# Mutations in a minibinder against a yippee-like protein

The binder covered a surface of the flowering-plant (Mesangiospermae) Protein yippee-like that had two main parts: a strand and loop rich in leucine and methionine, and a more polar loop bearing histidine, serine and arginine. The second and third helices of the 93-residue minibinder lay across it. No experiments were used, and all structures and binding effects are computational predictions.

Target sequence: MGRLFVVNLEGQIYSCKFCRTHLALYEDIISKSFHSRHGKAYLFNKVVNVCLGKIEERLMMTGMHTVADIFCVGCGSMVGWKYETAHEKNQKYKEGKSVLERFKVLGPDESSHWGVSHEADAGGSEGDDV

Starting binder: PSPEELERKLEELARELAREVRRLVRESRGLTYKELKKKILKAFSEKIQAMKKLGEEYGMTEEVFEIVFEKAEEIARMVRRALERLERRYRRR

Every mutation was in the binder. Each mutant was built on and compared with the best design up to that point, called the working design.

## Phe65Trp, Phe69Lys and Glu73Arg

In helix 3, Phe65 lay against the target's His35 and Val130, Phe69 met its His35, Ser36 and Met61, and Glu73 formed a salt bridge with its Arg37. Introduced together, the mutations produced a large loss in predicted binding. The mutant could not be placed reliably, possibly because two new positive charges were repelled by target Arg37.

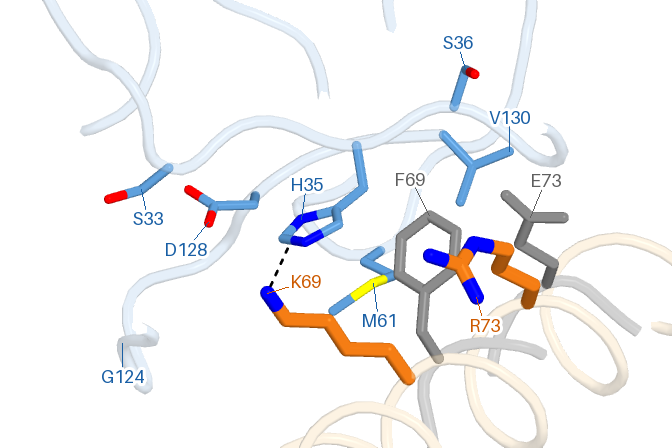
Phe69Lys and Glu73Arg with target His35, Ser36 and Met61, showing old side chains in gray, new ones in orange and target residues in blue. Each close-up shows one of several predicted models, with close polar atoms joined by dashes; the text counts only contacts that most of the models share.

## Lys37Tyr, Val79Ile and Arg80Phe

Binder Lys37, in helix 2, grazed target Glu57 and Met64. In helix 3, Val79 rested on target Leu59, and Arg80 brushed target Glu57, Arg58 and Leu59. With these mutations, the binder was predicted to grip the target far worse. No dependable complex emerged, and the cause could not be assigned to any one mutation.

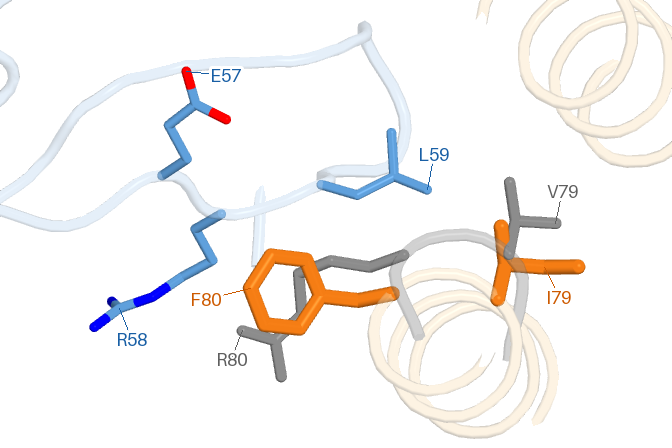
Arg80Phe and Val79Ile with target Glu57, Arg58 and Leu59.

## Phe69Asn and Arg77Asp

Phe69 spanned target His35, Ser36 and Met61, while Arg77, also in helix 3, sat near the like-charged target Arg37. The mutant's predicted affinity came out far behind the working design's. Its placement was uncertain. Losing the aromatic ring may have outweighed any relief of charge repulsion.

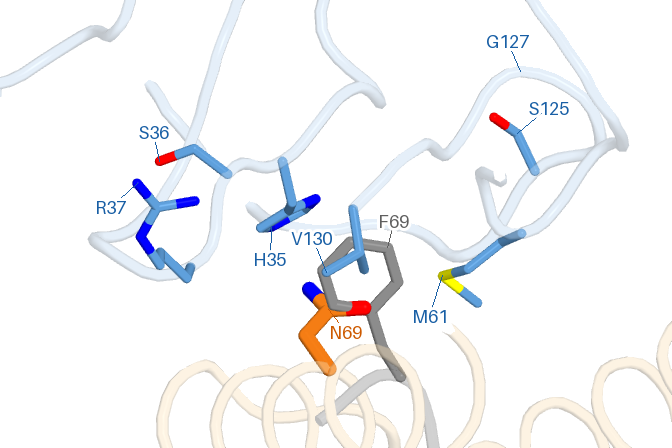
Phe69Asn with target His35, Ser36, Arg37 and Met61.

## Phe69Tyr

This mutation added a hydroxyl to the ring that met target His35, Ser36 and Met61. In the modelled complex, it was an affinity-reducing change. No binding mode was well supported, so the contacts could not explain why the hydroxyl was unfavorable in this background.

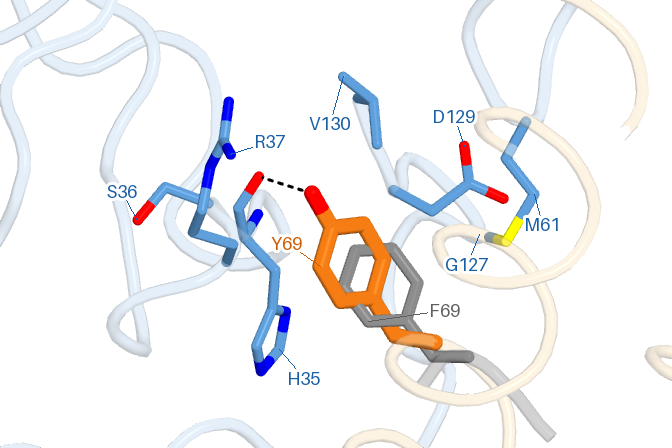
Phe69Tyr with target His35, Ser36, Arg37 and Met61.

## Phe69Met and Glu73Leu

Phe69 supplied the ring beside target His35 and Met61, and Glu73 the partner for target Arg37. Computationally, the mutant bound very unfavorably compared with the working design. It found no convincing orientation, suggesting that aliphatic side chains could not replace the ring and salt bridge together.

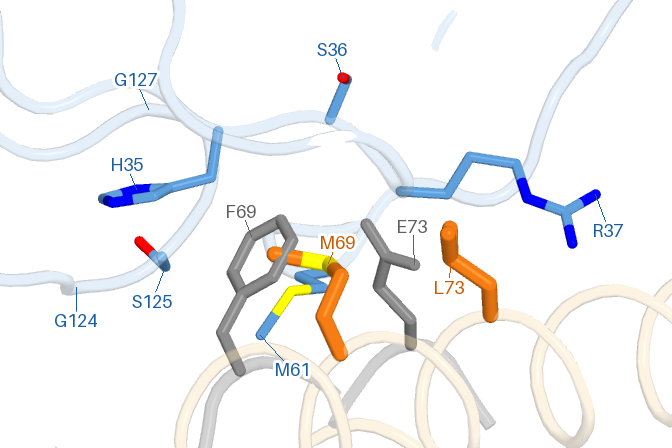
Phe69Met and Glu73Leu with target His35, Ser36, Arg37 and Met61.

## Lys37Leu and Phe69Tyr

Binder Lys37 lightly touched target Glu57 and Met64, and Phe69 lay against target His35, Ser36 and Met61. The pair produced a large loss in predicted binding. The complex was unresolved, but the loss exceeded that of Phe69Tyr alone, hinting that the lysine's charge was useful near target Glu57.

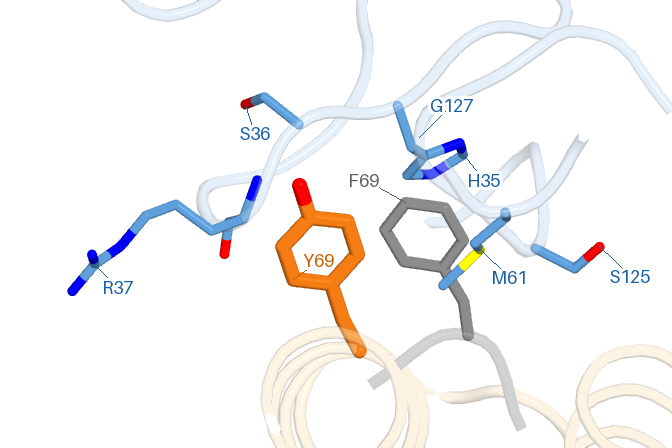
Phe69Tyr with target His35, Ser36, Arg37 and Met61.

## Arg80Met

Arg80 made only glancing contact with target Glu57, Arg58 and Leu59. With Arg80Met, the binder was predicted to grip the target far better. Met80 settled against target Leu59 and Met64, where a flexible, nonpolar side chain probably fitted better than a charged one. This mutant became the working design.

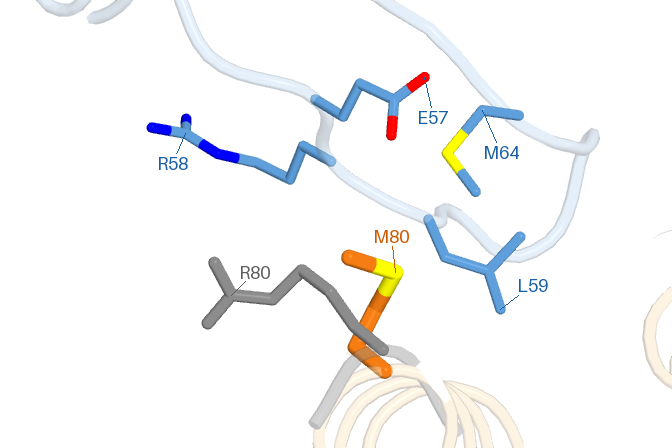
Arg80Met with target Glu57, Arg58, Leu59 and Met64.

## Phe44Tyr and Ser45Leu

In helix 2, Phe44 leaned on target Leu59, and Ser45 had no stable partner. Set against the working design, the mutant's predicted affinity came out ahead. Tyr44 kept the Leu59 contact, reached target Met60 and hydrogen-bonded to its backbone. Leu45 met target Thr62 and Glu88, and binder Phe69 touched target Val130. The hydrogen bond and the wider coverage may both have helped, and both mutations were kept.

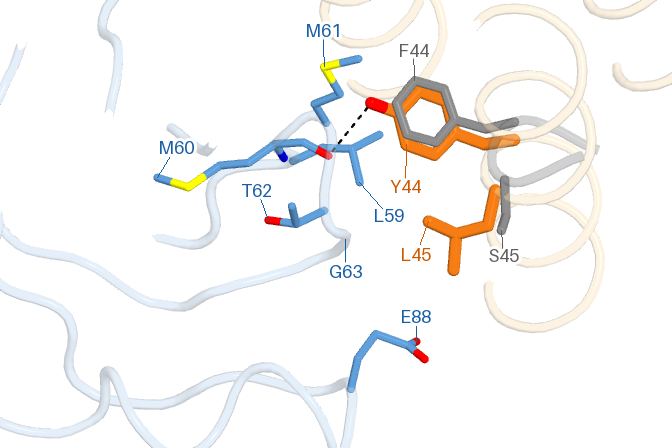
Phe44Tyr and Ser45Leu with target Leu59, Met60, Thr62 and Glu88.

## Ala72Phe and Ala76Ile

These helix 3 alanines faced target Met61 and Leu59, respectively. Enlarging both was predicted to reduce affinity. Phe72 still met Met61, and Ile76 touched target Met60 as well as Leu59. Added contact did not mean a better fit, perhaps because the bulk crowded an already close approach.

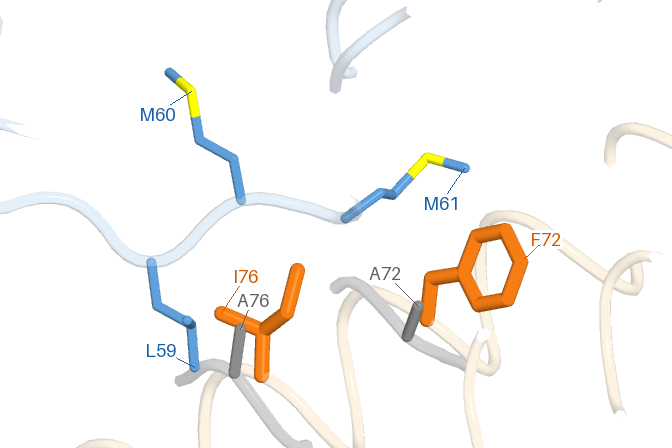
Ala76Ile and Ala72Phe with target Leu59, Met60 and Met61.

## Phe65Arg and Leu83Glu

Phe65 lay against target His35, while Leu83, farther along helix 3, skimmed target Met64. Computationally, the mutant bound unfavorably compared with the working design. Both contacts persisted and binder Glu73 lay closer against target Arg37, but binder Leu41 lost target Leu59. Charged side chains may have suited these sites less well than nonpolar ones.

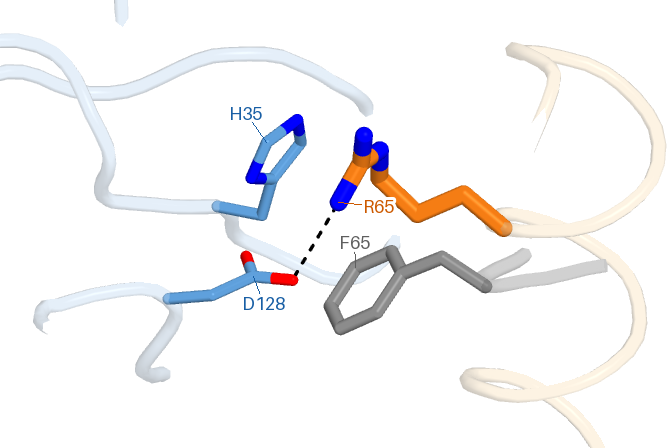
Phe65Arg with target His35 and Asp128.

## Ile48Val, Glu66Met and Phe69Tyr

Ile48, in helix 2, touched target Met61, and Glu66, in helix 3, had no lasting contact. Phe69 now met target His35, Ser36, Arg37, Met61 and Val130. Introduced into the working design, the mutations produced a gain in predicted binding.

Val48 retained Met61, Met66 reached target Arg37, and Tyr69 kept the ring's contacts while hydrogen-bonding to that arginine's backbone. Binder Glu62 also gained a hydrogen bond to target His35. Since Phe69Tyr alone had been unfavorable in the starting design, its value may have depended on the surrounding mutations, or the other two may have carried the gain. All three were retained.

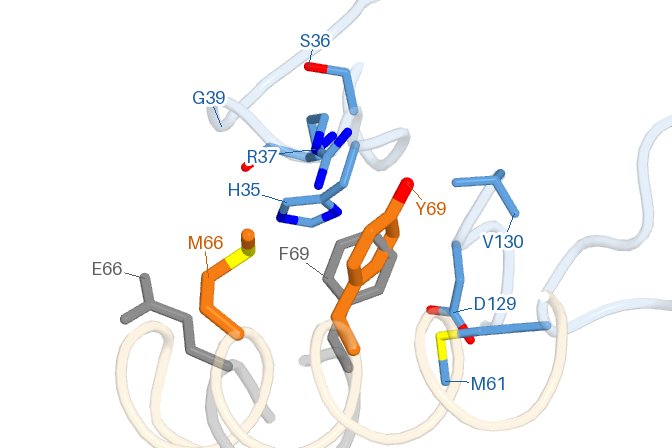
Phe69Tyr and Glu66Met with target His35, Ser36, Arg37 and Met61.

## Val48Ala and Ala76Phe

Val48 contacted target Met61, and Ala76 faced target Leu59. With both mutations, the binder was predicted to grip far worse. No trustworthy arrangement was found. A gap beside Met61, crowding at Leu59, or both could have been responsible.

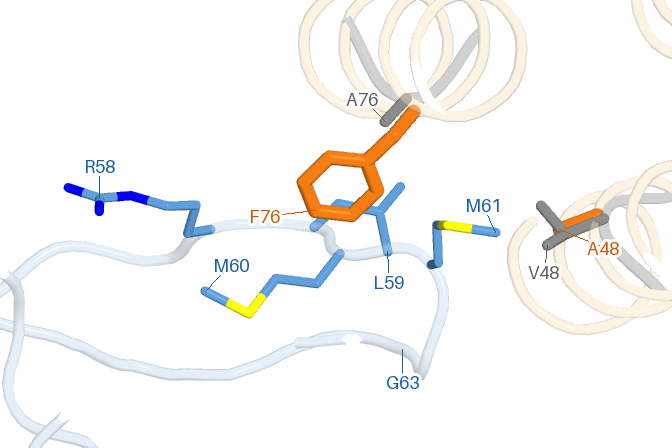
Ala76Phe and Val48Ala, laid onto the earlier design's pose, with target Leu59, Met60 and Met61.

## Val64Ile

Binder Val64, in helix 3, had no consistent contact with the target. The mutant's predicted affinity came out about even with the working design's. Ile64 also stayed clear of the target, probably leaving its extra carbon little to contribute. The valine was kept.

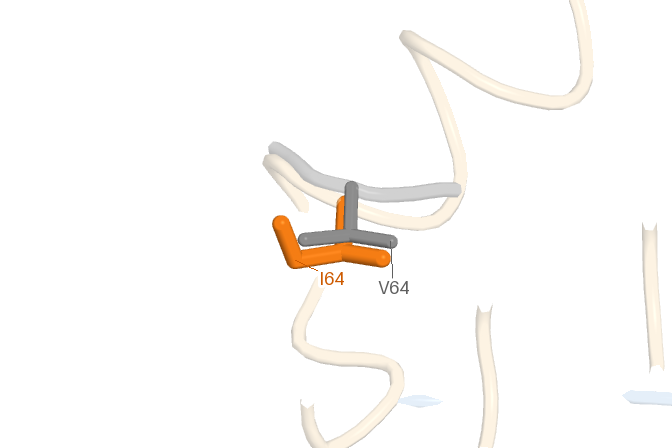
Val64Ile, with no target residue near enough to draw.

## Phe65Tyr and Ala76Ile

Phe65 touched target His35 and Asp129, and Ala76 lay against target Leu59. In the modelled complex, the pair was an affinity-reducing change. Tyr65 kept only His35, while Ile76 again reached target Met60 alongside Leu59. Every enlargement of Ala76 had accompanied a predicted loss, suggesting limited room, although none was tested alone.

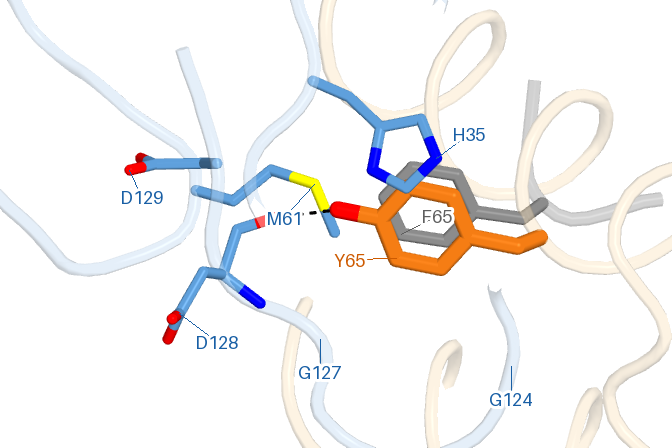
Phe65Tyr with target His35, Met61 and Asp129.

## Pro3Leu and Lys71Ala

Neither Pro3 in helix 1 nor Lys71 in helix 3 engaged the target steadily. Computationally, the mutant bound comparably to the working design. The new residues also lacked partners, and a contact gained between binder Met66 and target Gly39 apparently mattered little. Neither mutation was carried forward.

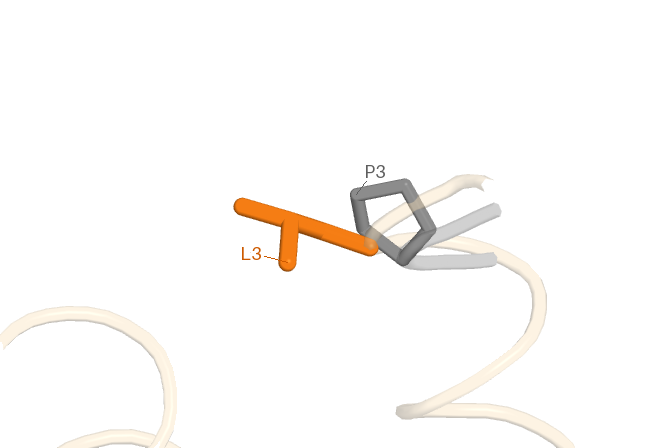
Pro3Leu, with no target residue near enough to draw.

## Lys42Arg and Glu70Tyr

Lys42 in helix 2 and Glu70 in helix 3 both lacked stable target contacts. Replacing them produced a gain in predicted binding. Arg42 remained unengaged, whereas Tyr70 lay against target Arg37 and hydrogen-bonded to its backbone. The tyrosine was therefore the likelier contributor, though it was not tested alone. Both mutations entered the working design.

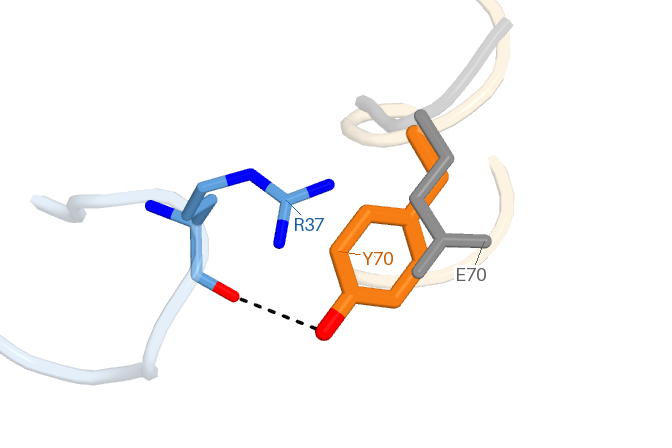
Glu70Tyr with target Arg37.

## Glu62Asp, Val68Ala and Glu73Asn

In helix 3, binder Glu62 hydrogen-bonded to target His35 and lay against target Lys40 in a salt bridge. Val68 grazed target Met61, and Glu73 paired with target Arg37. With these mutations, the binder was predicted to grip far worse. Asp62 only brushed Lys40, Ala68 lost contact, and Asn73 merely skimmed target Val130. The aspartate was probably too short, and the neutral asparagine could not form a salt bridge.

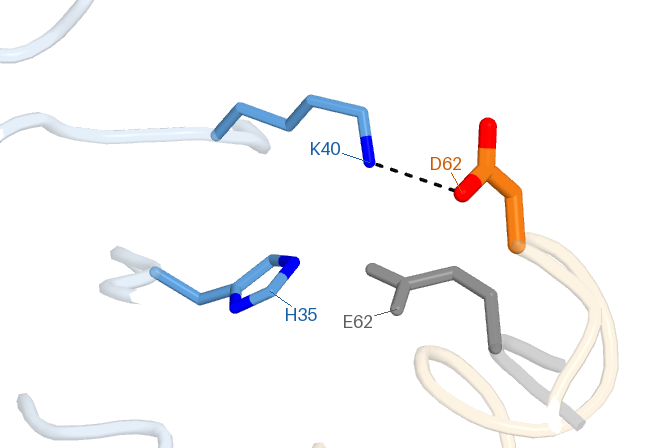
Glu62Asp with target His35 and Lys40.

## Leu41Tyr, Leu45Gly and Tyr70Phe

Leu41, in helix 2, rested on target Leu59 and Met64, and Leu45 covered target Thr62, Gly63 and Glu88. Tyr70 met the side chain and backbone of target Arg37. The mutant's predicted affinity came out behind the working design's. Tyr41 preserved the leucine's contacts, but Gly45 made none, and Phe70 touched Arg37 without the hydrogen bond. Binder Lys37 also lost a salt bridge to target Glu57. Any of these losses could have contributed.

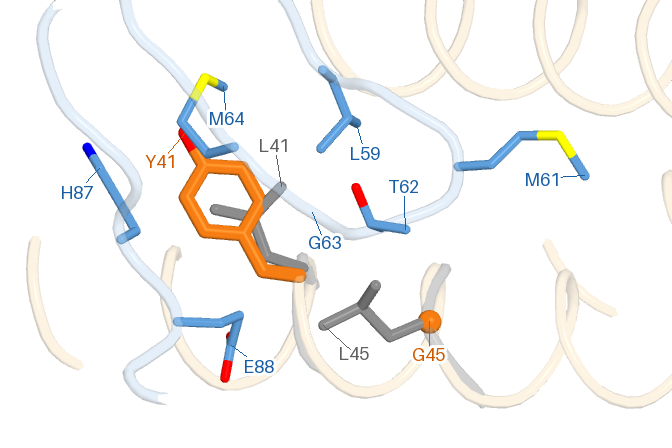
Leu41Tyr and Leu45Gly with target Leu59, Thr62, Met64 and Glu88.

## Leu45Ser and Glu73Lys

Leu45 lay over target Thr62, Gly63 and Glu88, and Glu73 formed the salt bridge to target Arg37. This pair was predicted to reduce affinity. Ser45 had no steady partner, Lys73 put a like charge beside Arg37, and binder Tyr69 lost target His35. Reduced coverage and charge repulsion probably both played a part.

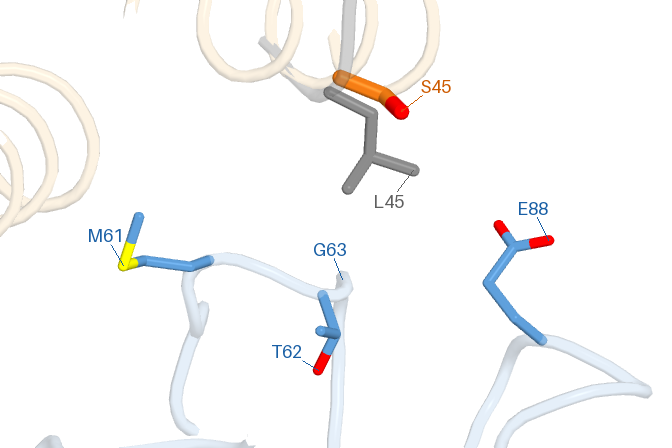
Leu45Ser with target Thr62, Gly63 and Glu88.

## The final design

The best design overall was the Lys42Arg and Glu70Tyr mutant, which also carried Phe44Tyr, Ser45Leu, Ile48Val, Glu66Met, Phe69Tyr and Arg80Met. It was predicted to bind far better than the starting design, with a confidently modelled interface.

Final binder: PSPEELERKLEELARELAREVRRLVRESRGLTYKELKKKILRAYLEKVQAMKKLGEEYGMTEEVFMIVYYKAEEIARMVMRALERLERRYRRR

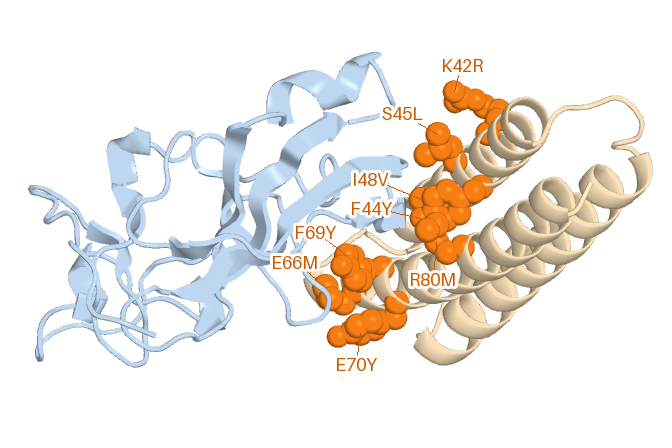
The whole final complex, with the target in pale blue, the binder in pale orange and side chains that differ from the start as orange spheres.

## What the predictions favored

Over target Leu59, Met61 and Met64, the predictions favored nonpolar side chains of matched size: binder Leu41, Val48, Val79 and Met80, with small alanines at 72 and 76. Met80 had the clearest support, having been tested alone. Tyr44 added a hydrogen bond to the target backbone, and Leu45 extended coverage to target Thr62, Gly63 and Glu88.

Around target His35 and Arg37, they favored binder Phe65, Met66 and an aromatic ring at 69. Tyrosines at 69 and 70 hydrogen-bonded to the target backbone, although Tyr69 was favorable only alongside other mutations. Salt bridges joined binder Glu62, Glu73 and Lys37 to target Lys40, Arg37 and Glu57, respectively.

The changes to avoid, inferred mostly from combined mutations, were bulk at binder positions 72 and 76, small residues at 45, replacement of Phe65, loss of the ring at 69, shortening of Glu62, and removal or reversal of the charge at 73.